The target is an SB domain-containing protein from Pentapetalae.

Target sequence: MLSEQIGEVANAIKKMSQNQLDVAELYKEVMEIEGFDEATLAHAFDYLVDKERVAKAFIVKSVKLKKLWLEDFLNRRESGY

Starting antibody Fv, with each chain numbered sequentially: VH: QVQLKESGPGLVAPSQSLSITCTVSGFSLTSDLVNWIRQPPGKGLEWLGMILPSGSTLYNSALKSRLSITKDNSKSQVFLKMNSLQTDDTARYYCARDGLLEGHGGGIDYWGQGTLVTVSA VL: DIQMTQTTSSLSASLGDRVTISCRASHDVKKHLNWYQQKPDGTLKLLIYYTSKLQSGVPSRFSGSGSGTDYSLTISNLEQEDVATYFCQQSNKTPLTFGGGTKLEIK

Modelled complex:
Amino acid sequence: MLSEQIGEVANAIKKMSQNQLDVAELYKEVMEIEGFDEATLAHAFDYLVDKERVAKAFIVKSVKLKKLWLEDFLNRRESGY
Amino acid sequence: QVQLKESGPGLVAPSQSLSITCTVSGFSLTSDLVNWIRQPPGKGLEWLGMILPSGSTLYNSALKSRLSITKDNSKSQVFLKMNSLQTDDTARYYCARDGLLEGHGGGIDYWGQGTLVTVSA
Amino acid sequence: DIQMTQTTSSLSASLGDRVTISCRASHDVKKHLNWYQQKPDGTLKLLIYYTSKLQSGVPSRFSGSGSGTDYSLTISNLEQEDVATYFCQQSNKTPLTFGGGTKLEIK
């Protein structure tokens, strides 16, 4: 009885946390990407934190797919010639 | 063409504040970040901080308590303010772009000519 | 903070020589290592970024290599215009830090 009620509360808390962007986790996931310097990753983080749906999708990507997203994101920047 | 140019006071008394304006052209402050770097006469280069396209700032922790970097995107201007100047703050001050180059992040690819600031009684 | 060391502060070479400038980091900088040229008038120019990538407009006689904590800049076929001070700089972590510089002179 009591353990069942605790489980239901734990599930509700888990759902709330899954529906909200965890900014600390986003920061960790972005800043751990290899092959990019800290300033570049900070720039990507600032973009992602402002785009919640994109950020949620980013967090669940594999390491390889995160890097590909970041490369594409940087390539879409304003062209210098 | 990308250009940056610093404008500063030249001579400042100890304990006063330094204000330098960096005017940029050929790129947008909403696309690329700007670094501030200084070089004391006859010495090496010291990074002071940067302002990101978003307006977020990162500072050299050794100087963070005295530094403020801000910008005005519409005027293409970046501002450095440093408080409590001492004679060892005498240096050439540079603003410089990091274009966030493809795939790896960039080096500091365009530099202003620098402006000399002398801190003297 | 990551300290960058260029143990050679001054280097003298002849026109046409091949010179190598060394740079060591106190910690792994994961190839986020850049090279700059400072001319005698104080103007600064990016030469190499991410260890070995040549900046646009830089002559191909400049090259970079290294990994981990040990990096180098090589100038082949040295020319008079190469008289300058050369700085390495890591961008892996802030604060961004520079080596002490290597002054290159033509004898």

All structures and effects of edits described here are computed predictions, not measurements.

## Round 1

Changing heavy leucine 100 to glutamine gives similar predicted affinity, so the parent sequence stays. In CDR-H3, the leucine rests against target Thr40, His43 and Arg77, while glutamine finds no stable partner. The contacts do not explain why this loss is tolerated.

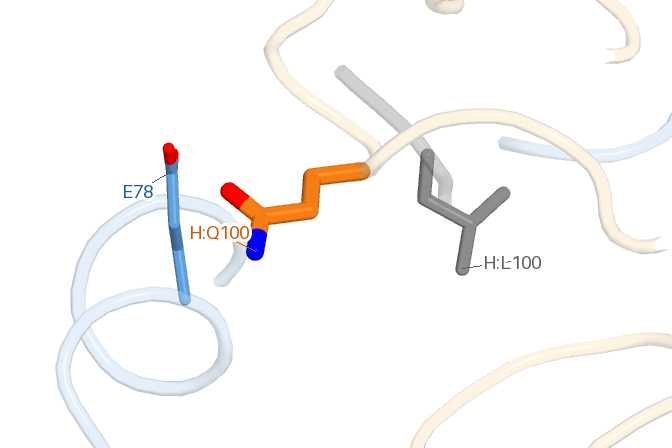
Heavy leucine 100 (gray) to glutamine (orange) near target Glu78 (blue), with the old binder overlaid on the new pose. Throughout, dashed lines are the polar contacts of just the one model drawn; the text goes by what most predictions agree on, which may be fewer bonds.

## Round 2

Heavy aspartate 32 to asparagine brings a predicted decline from the parent sequence. This CDR-H1 residue loses its salt bridge to target Arg77, and the pose shifts, rearranging contacts around target His43. The missing negative charge is the likely cause.

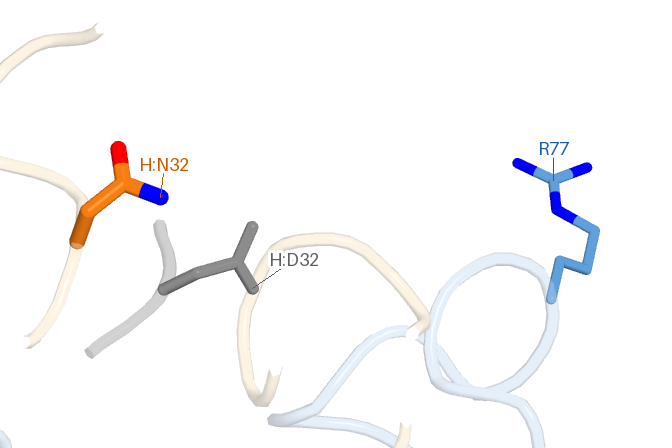
Heavy aspartate 32 to asparagine, with target Arg77.

## Round 3

Heavy methionine 50 to tyrosine is predicted to weaken binding. The CDR-H2 methionine lies against target Ala39, whereas the variant cannot be placed reliably. A rigid ring may not fit where a flexible chain does.

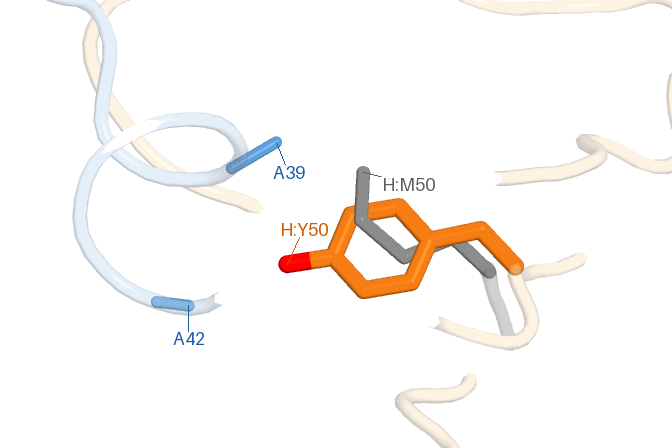
Heavy methionine 50 to tyrosine, with target Ala39 and Ala42.

## Round 4

Heavy proline 53 to glutamine, heavy serine 54 to leucine and light asparagine 92 to tyrosine together leave the modelled hold far looser. In the parent sequence, the proline touches target His43, the serine hydrogen-bonds to target Asp46, and the asparagine pairs backbones with target Glu38. The variant's pose is uncertain, and no single edit can be blamed.

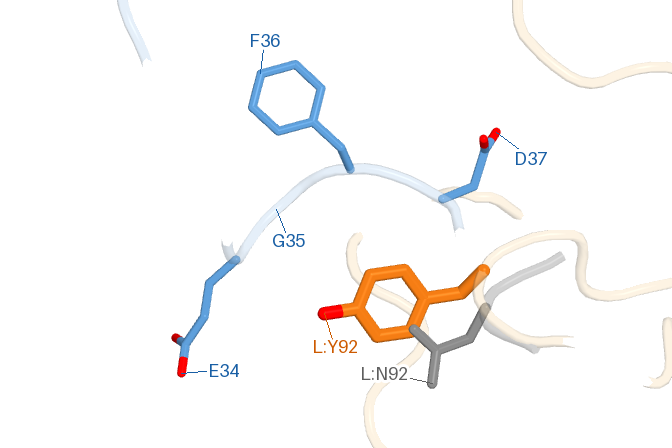
Light asparagine 92 to tyrosine, with target Glu34 through Asp37.

## Round 5

For heavy serine 31 to arginine, heavy aspartate 32 to asparagine and light histidine 32 to phenylalanine, predicted binding decreases sharply. Both original heavy residues engage target Arg77, and the histidine meets target Phe36 and Asp37. No dependable pose emerges. The asparagine is unfavorable alone, but the other edits' share is unknown.

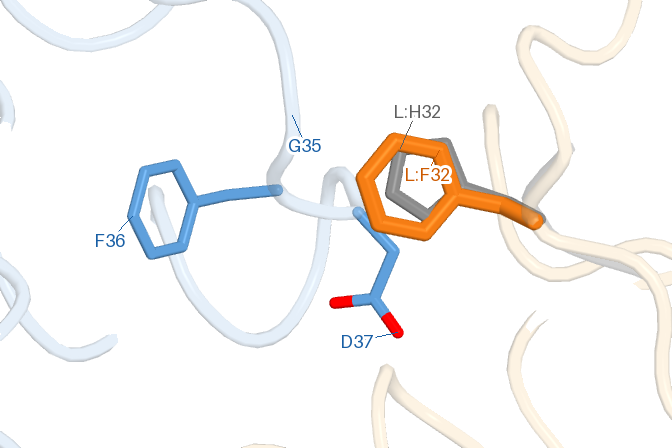
Light histidine 32 to phenylalanine, overlaid on the earlier pose, with target Gly35, Phe36 and Asp37.

## Round 6

Heavy aspartate 98 to arginine gives higher predicted affinity and enters the parent sequence. The CDR-H3 aspartate has no lasting contact, but arginine forms a salt bridge with target Asp37 and a hydrogen bond with target Thr40. A long, positive side chain appears to suit this acidic stretch. Heavy Leu52 also gains contact with target His43.

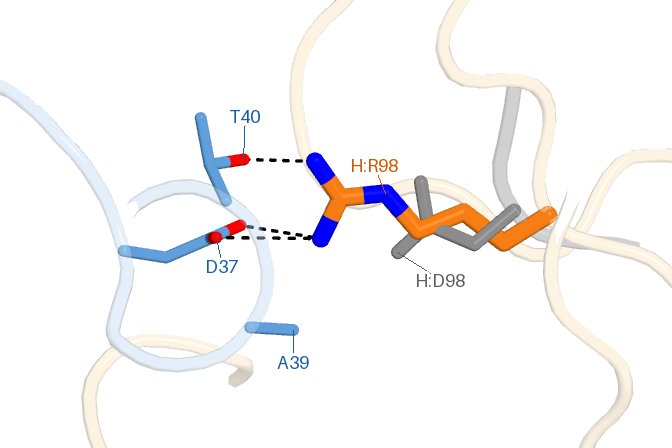
Heavy aspartate 98 to arginine, with target Asp37, Ala39 and Thr40.

## Round 7

Heavy leucine 52 to tyrosine, light serine 91 to lysine and light lysine 93 to tyrosine bring a steep predicted decline. The leucine sits against target Ala42 and His43, while both original CDR-L3 residues only graze target Glu38. With no trustworthy pose for the variant, the contacts cannot single out a cause.

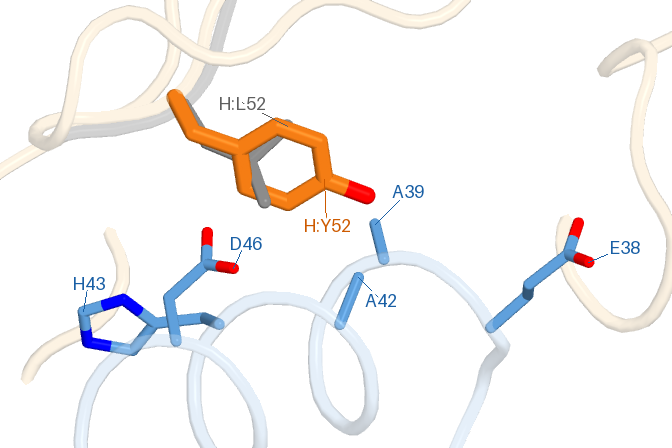
Heavy leucine 52 to tyrosine, overlaid on the earlier pose, with target Ala39, Ala42 and His43.

## Round 8

Light threonine 94 to serine is expected to leave binding as it is, and is not kept. Either residue hydrogen-bonds to target Glu38 through both backbone and side chain, suggesting that threonine's methyl group is dispensable. Elsewhere, heavy His104 gains a hydrogen bond to the target Gly35 backbone.

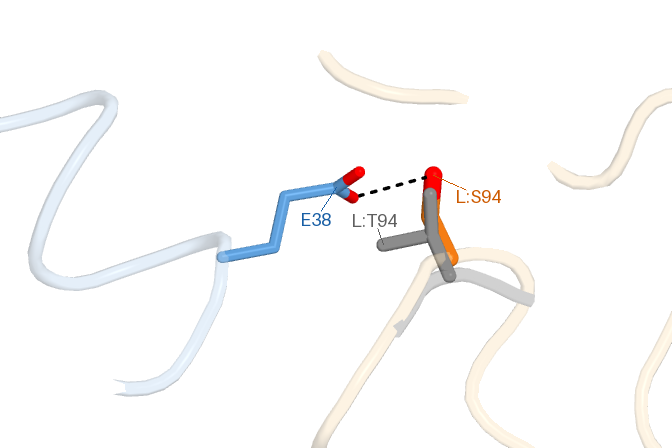
Light threonine 94 to serine, with target Glu38.

## Round 9

Heavy arginine 98 to isoleucine leaves the predicted hold looser, so arginine stays. Isoleucine loses the links to target Asp37 and Thr40 and forms no stable replacement. This suggests that arginine contributes through its own interactions, beyond removing the original negative charge.

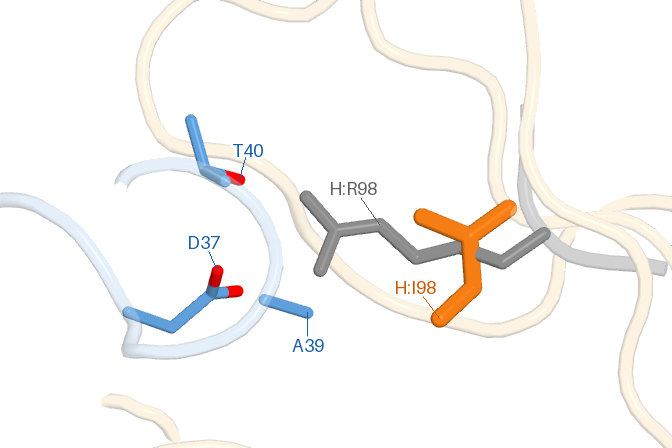
Heavy arginine 98 to isoleucine, with target Asp37, Ala39 and Thr40.

## Round 10

For heavy leucine 52 to tyrosine alone, computed binding decreases greatly. Tyrosine still touches target Ala42 and His43 and adds Ala39, so the contacts do not explain the drop, though the ring may crowd the helix. This edit could be enough to account for round 7.

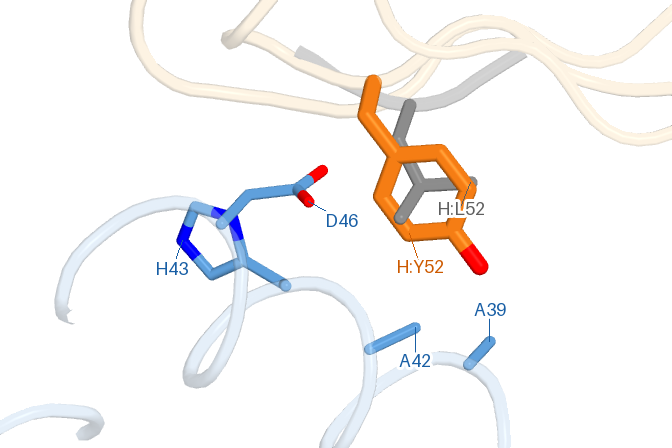
Heavy leucine 52 to tyrosine, with target Ala39, Ala42, His43 and Asp46.

## Round 11

Heavy glutamate 102 to aspartate gives similar predicted affinity and is set aside. Glutamate merely brushes target Leu74, and the shorter aspartate has no persistent contact, as fits a peripheral position. Heavy Leu101 gains contact with target Glu78 without evident benefit.

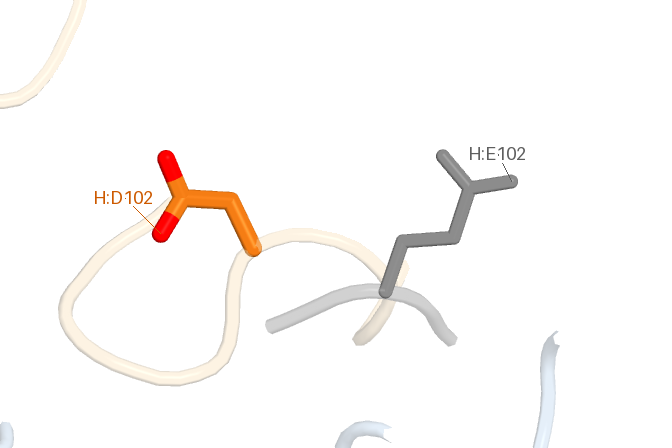
Heavy glutamate 102 to aspartate, with the old binder overlaid on the new pose and no target residue close enough to draw.

## Round 12

Heavy threonine 30 to tyrosine shows no clear departure from the parent sequence in predicted affinity, so threonine remains. The threonine has no regular partner, while tyrosine makes a backbone-to-backbone hydrogen bond with target Tyr81. That residue ends the chain and may be too mobile to anchor anything.

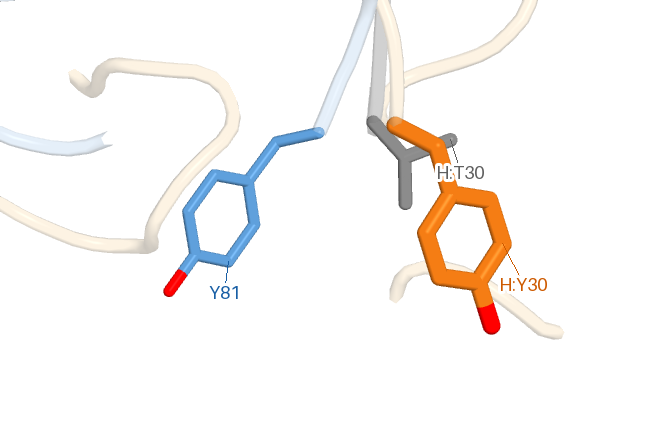
Heavy threonine 30 to tyrosine, with target Tyr81.

## Round 13

Heavy threonine 30 to serine leaves modelled binding about the same and is not adopted. Serine makes the same backbone bond and also leans on target Tyr81. With a large side chain or a small one, reaching this terminus seems to add little.

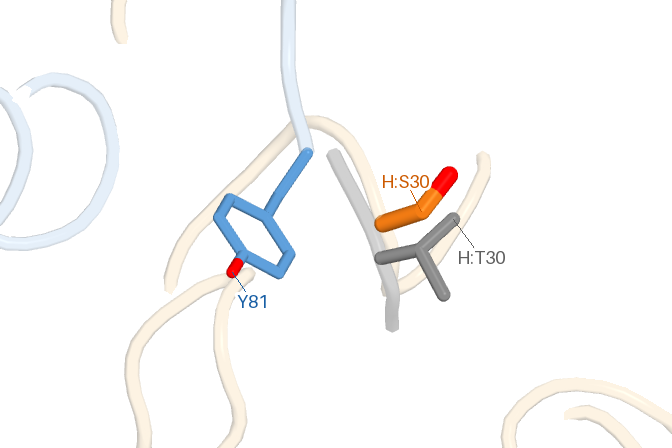
Heavy threonine 30 to serine, with target Tyr81.

## Round 14

Heavy leucine 100 to phenylalanine makes the predicted hold tighter and is carried forward. By now the leucine touches only target His43, whereas phenylalanine spans target Thr40, His43 and Leu74. Its broad ring probably fills the space between these helical residues better than leucine or glutamine. Heavy His104 also gains a hydrogen bond to the target Gly35 backbone.

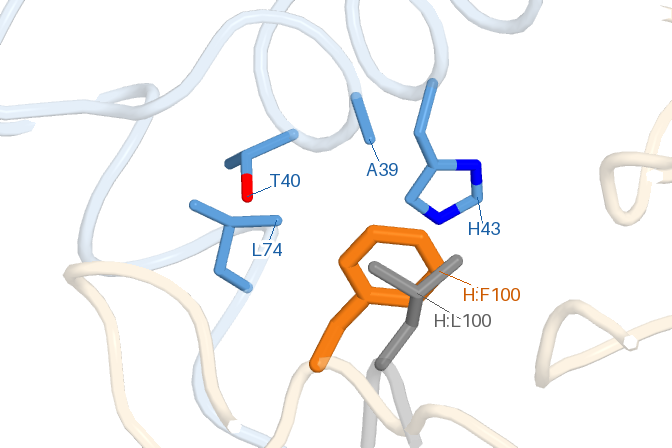
Heavy leucine 100 to phenylalanine, with target Thr40, His43 and Leu74.

## Round 15

For heavy serine 54 to arginine, heavy glycine 103 to valine and light asparagine 92 to tyrosine, predicted binding increases, and all three join the parent sequence. Arginine trades serine's hydrogen bond to target Asp46 for packing across Asp46 and Tyr47. Valine settles against target Phe36 and Leu74, which glycine only skims, and tyrosine keeps the backbone bond to target Glu38.

Light Thr94 also nestles against target Glu38, while heavy His104 loses its bond to target Gly35. Added nonpolar contact plausibly helps, but this round isolates no edit.

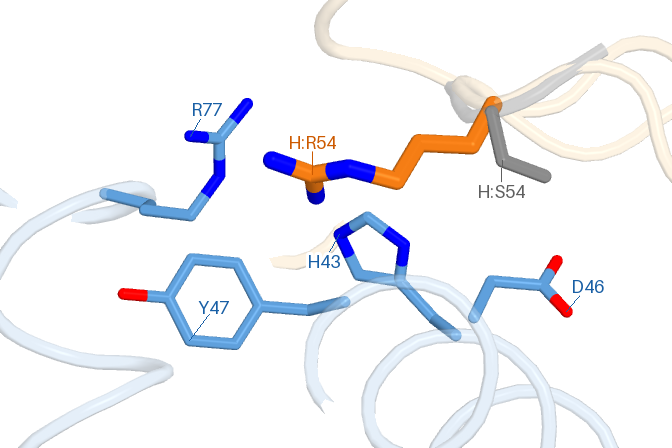
Heavy serine 54 to arginine, with target His43, Asp46, Tyr47 and Arg77.

## Round 16

Heavy leucine 52 to glutamine, proline 53 to asparagine and phenylalanine 100 to tyrosine give far lower predicted affinity. The original residues all gather around target His43, and the variant has no reliable placement. Adding polar groups may disrupt this nonpolar cluster, though the individual effects are unresolved.

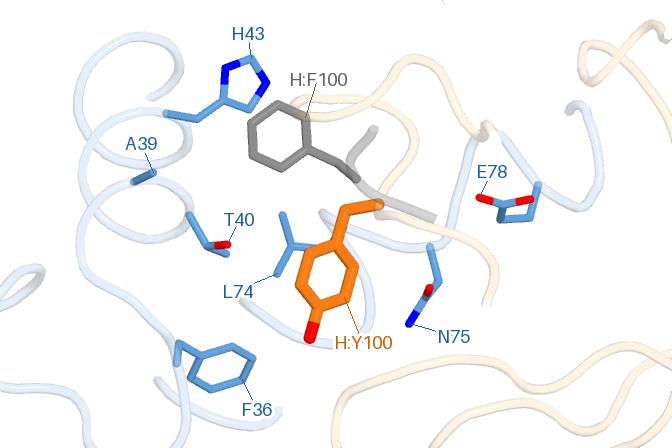
Heavy phenylalanine 100 to tyrosine, with target residues including Thr40, His43 and Leu74.

## Round 17

Reverting light tyrosine 92 to asparagine brings no clear change in predicted affinity, so the parent sequence keeps tyrosine. Both bond to target Glu38 through the backbone, which needs neither side chain. The gain in round 15 therefore probably comes from one or both heavy edits.

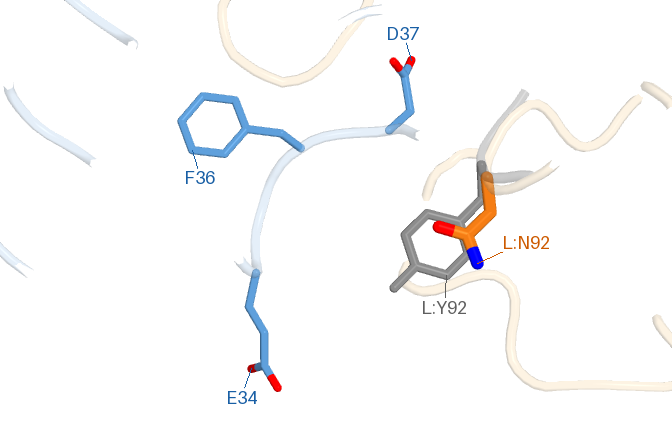
Light tyrosine 92 to asparagine, with target Glu34, Phe36 and Asp37.

## Round 18

Heavy threonine 30 to asparagine, heavy arginine 54 to aspartate and light serine 91 to histidine greatly weaken predicted binding and are dropped. The threonine and serine scarcely reach target Arg77 and Asp37, respectively, while the arginine lies along target Asp46 and Tyr47. The new aspartate could repel target Asp46, but an uncertain pose and simultaneous edits leave that unconfirmed.

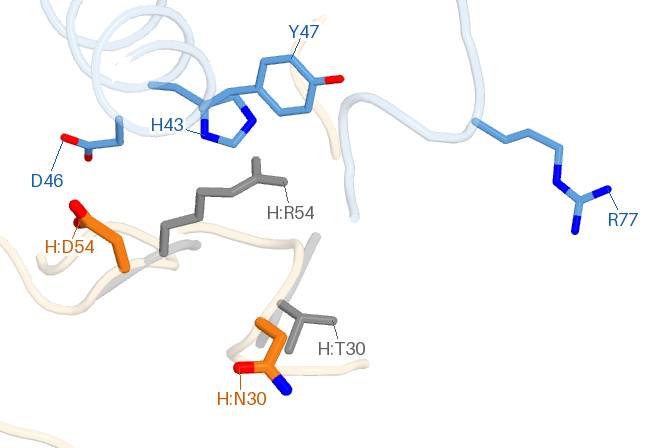
Heavy arginine 54 to aspartate and threonine 30 to asparagine, with target His43, Asp46, Tyr47 and Arg77.

## What the predictions favor

The best design comes from round 15 and carries heavy Arg54, Arg98, Phe100 and Val103 with light Tyr92. Its interface is confidently modelled, and its predicted binding is far better than the start's.

Final sequence: VH: QVQLKESGPGLVAPSQSLSITCTVSGFSLTSDLVNWIRQPPGKGLEWLGMILPRGSTLYNSALKSRLSITKDNSKSQVFLKMNSLQTDDTARYYCARRGFLEVHGGGIDYWGQGTLVTVSA VL: DIQMTQTTSSLSASLGDRVTISCRASHDVKKHLNWYQQKPDGTLKLLIYYTSKLQSGVPSRFSGSGSGTDYSLTISNLEQEDVATYFCQQSYKTPLTFGGGTKLEIK

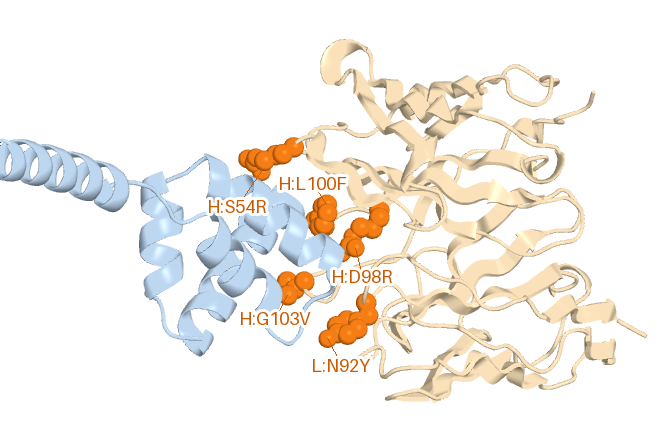
The final complex, with the target pale blue, the binder pale orange and side chains that differ from the start as orange spheres.

The clearest preferences are in CDR-H3: arginine at heavy 98 to meet target Asp37 and Thr40, and phenylalanine at heavy 100 against target Thr40 and His43. Heavy Arg54 and Val103 are supported only jointly, covering target Asp46 and Tyr47, and Phe36 and Leu74, respectively.

The predictions also favor keeping nonpolar heavy Met50, Leu52 and Pro53 along the target helix from Ala39 to His43. Heavy Ser56 offers a hydroxyl to target Asp46, and light His32 covers target Phe36 and Asp37, though neither is tested alone. Target Glu38 is met by the backbone of light 92 and by threonine or serine at light 94.

The edits to avoid are tyrosine at heavy 50 or 52 and loss of the positive charge at heavy 98. Neutralizing heavy Asp32 is unfavorable in the starting design, although its salt bridge is absent from the final interface. Polar replacements around target His43 and an acid facing target Asp46 also look unfavorable, on the weaker evidence of combined edits.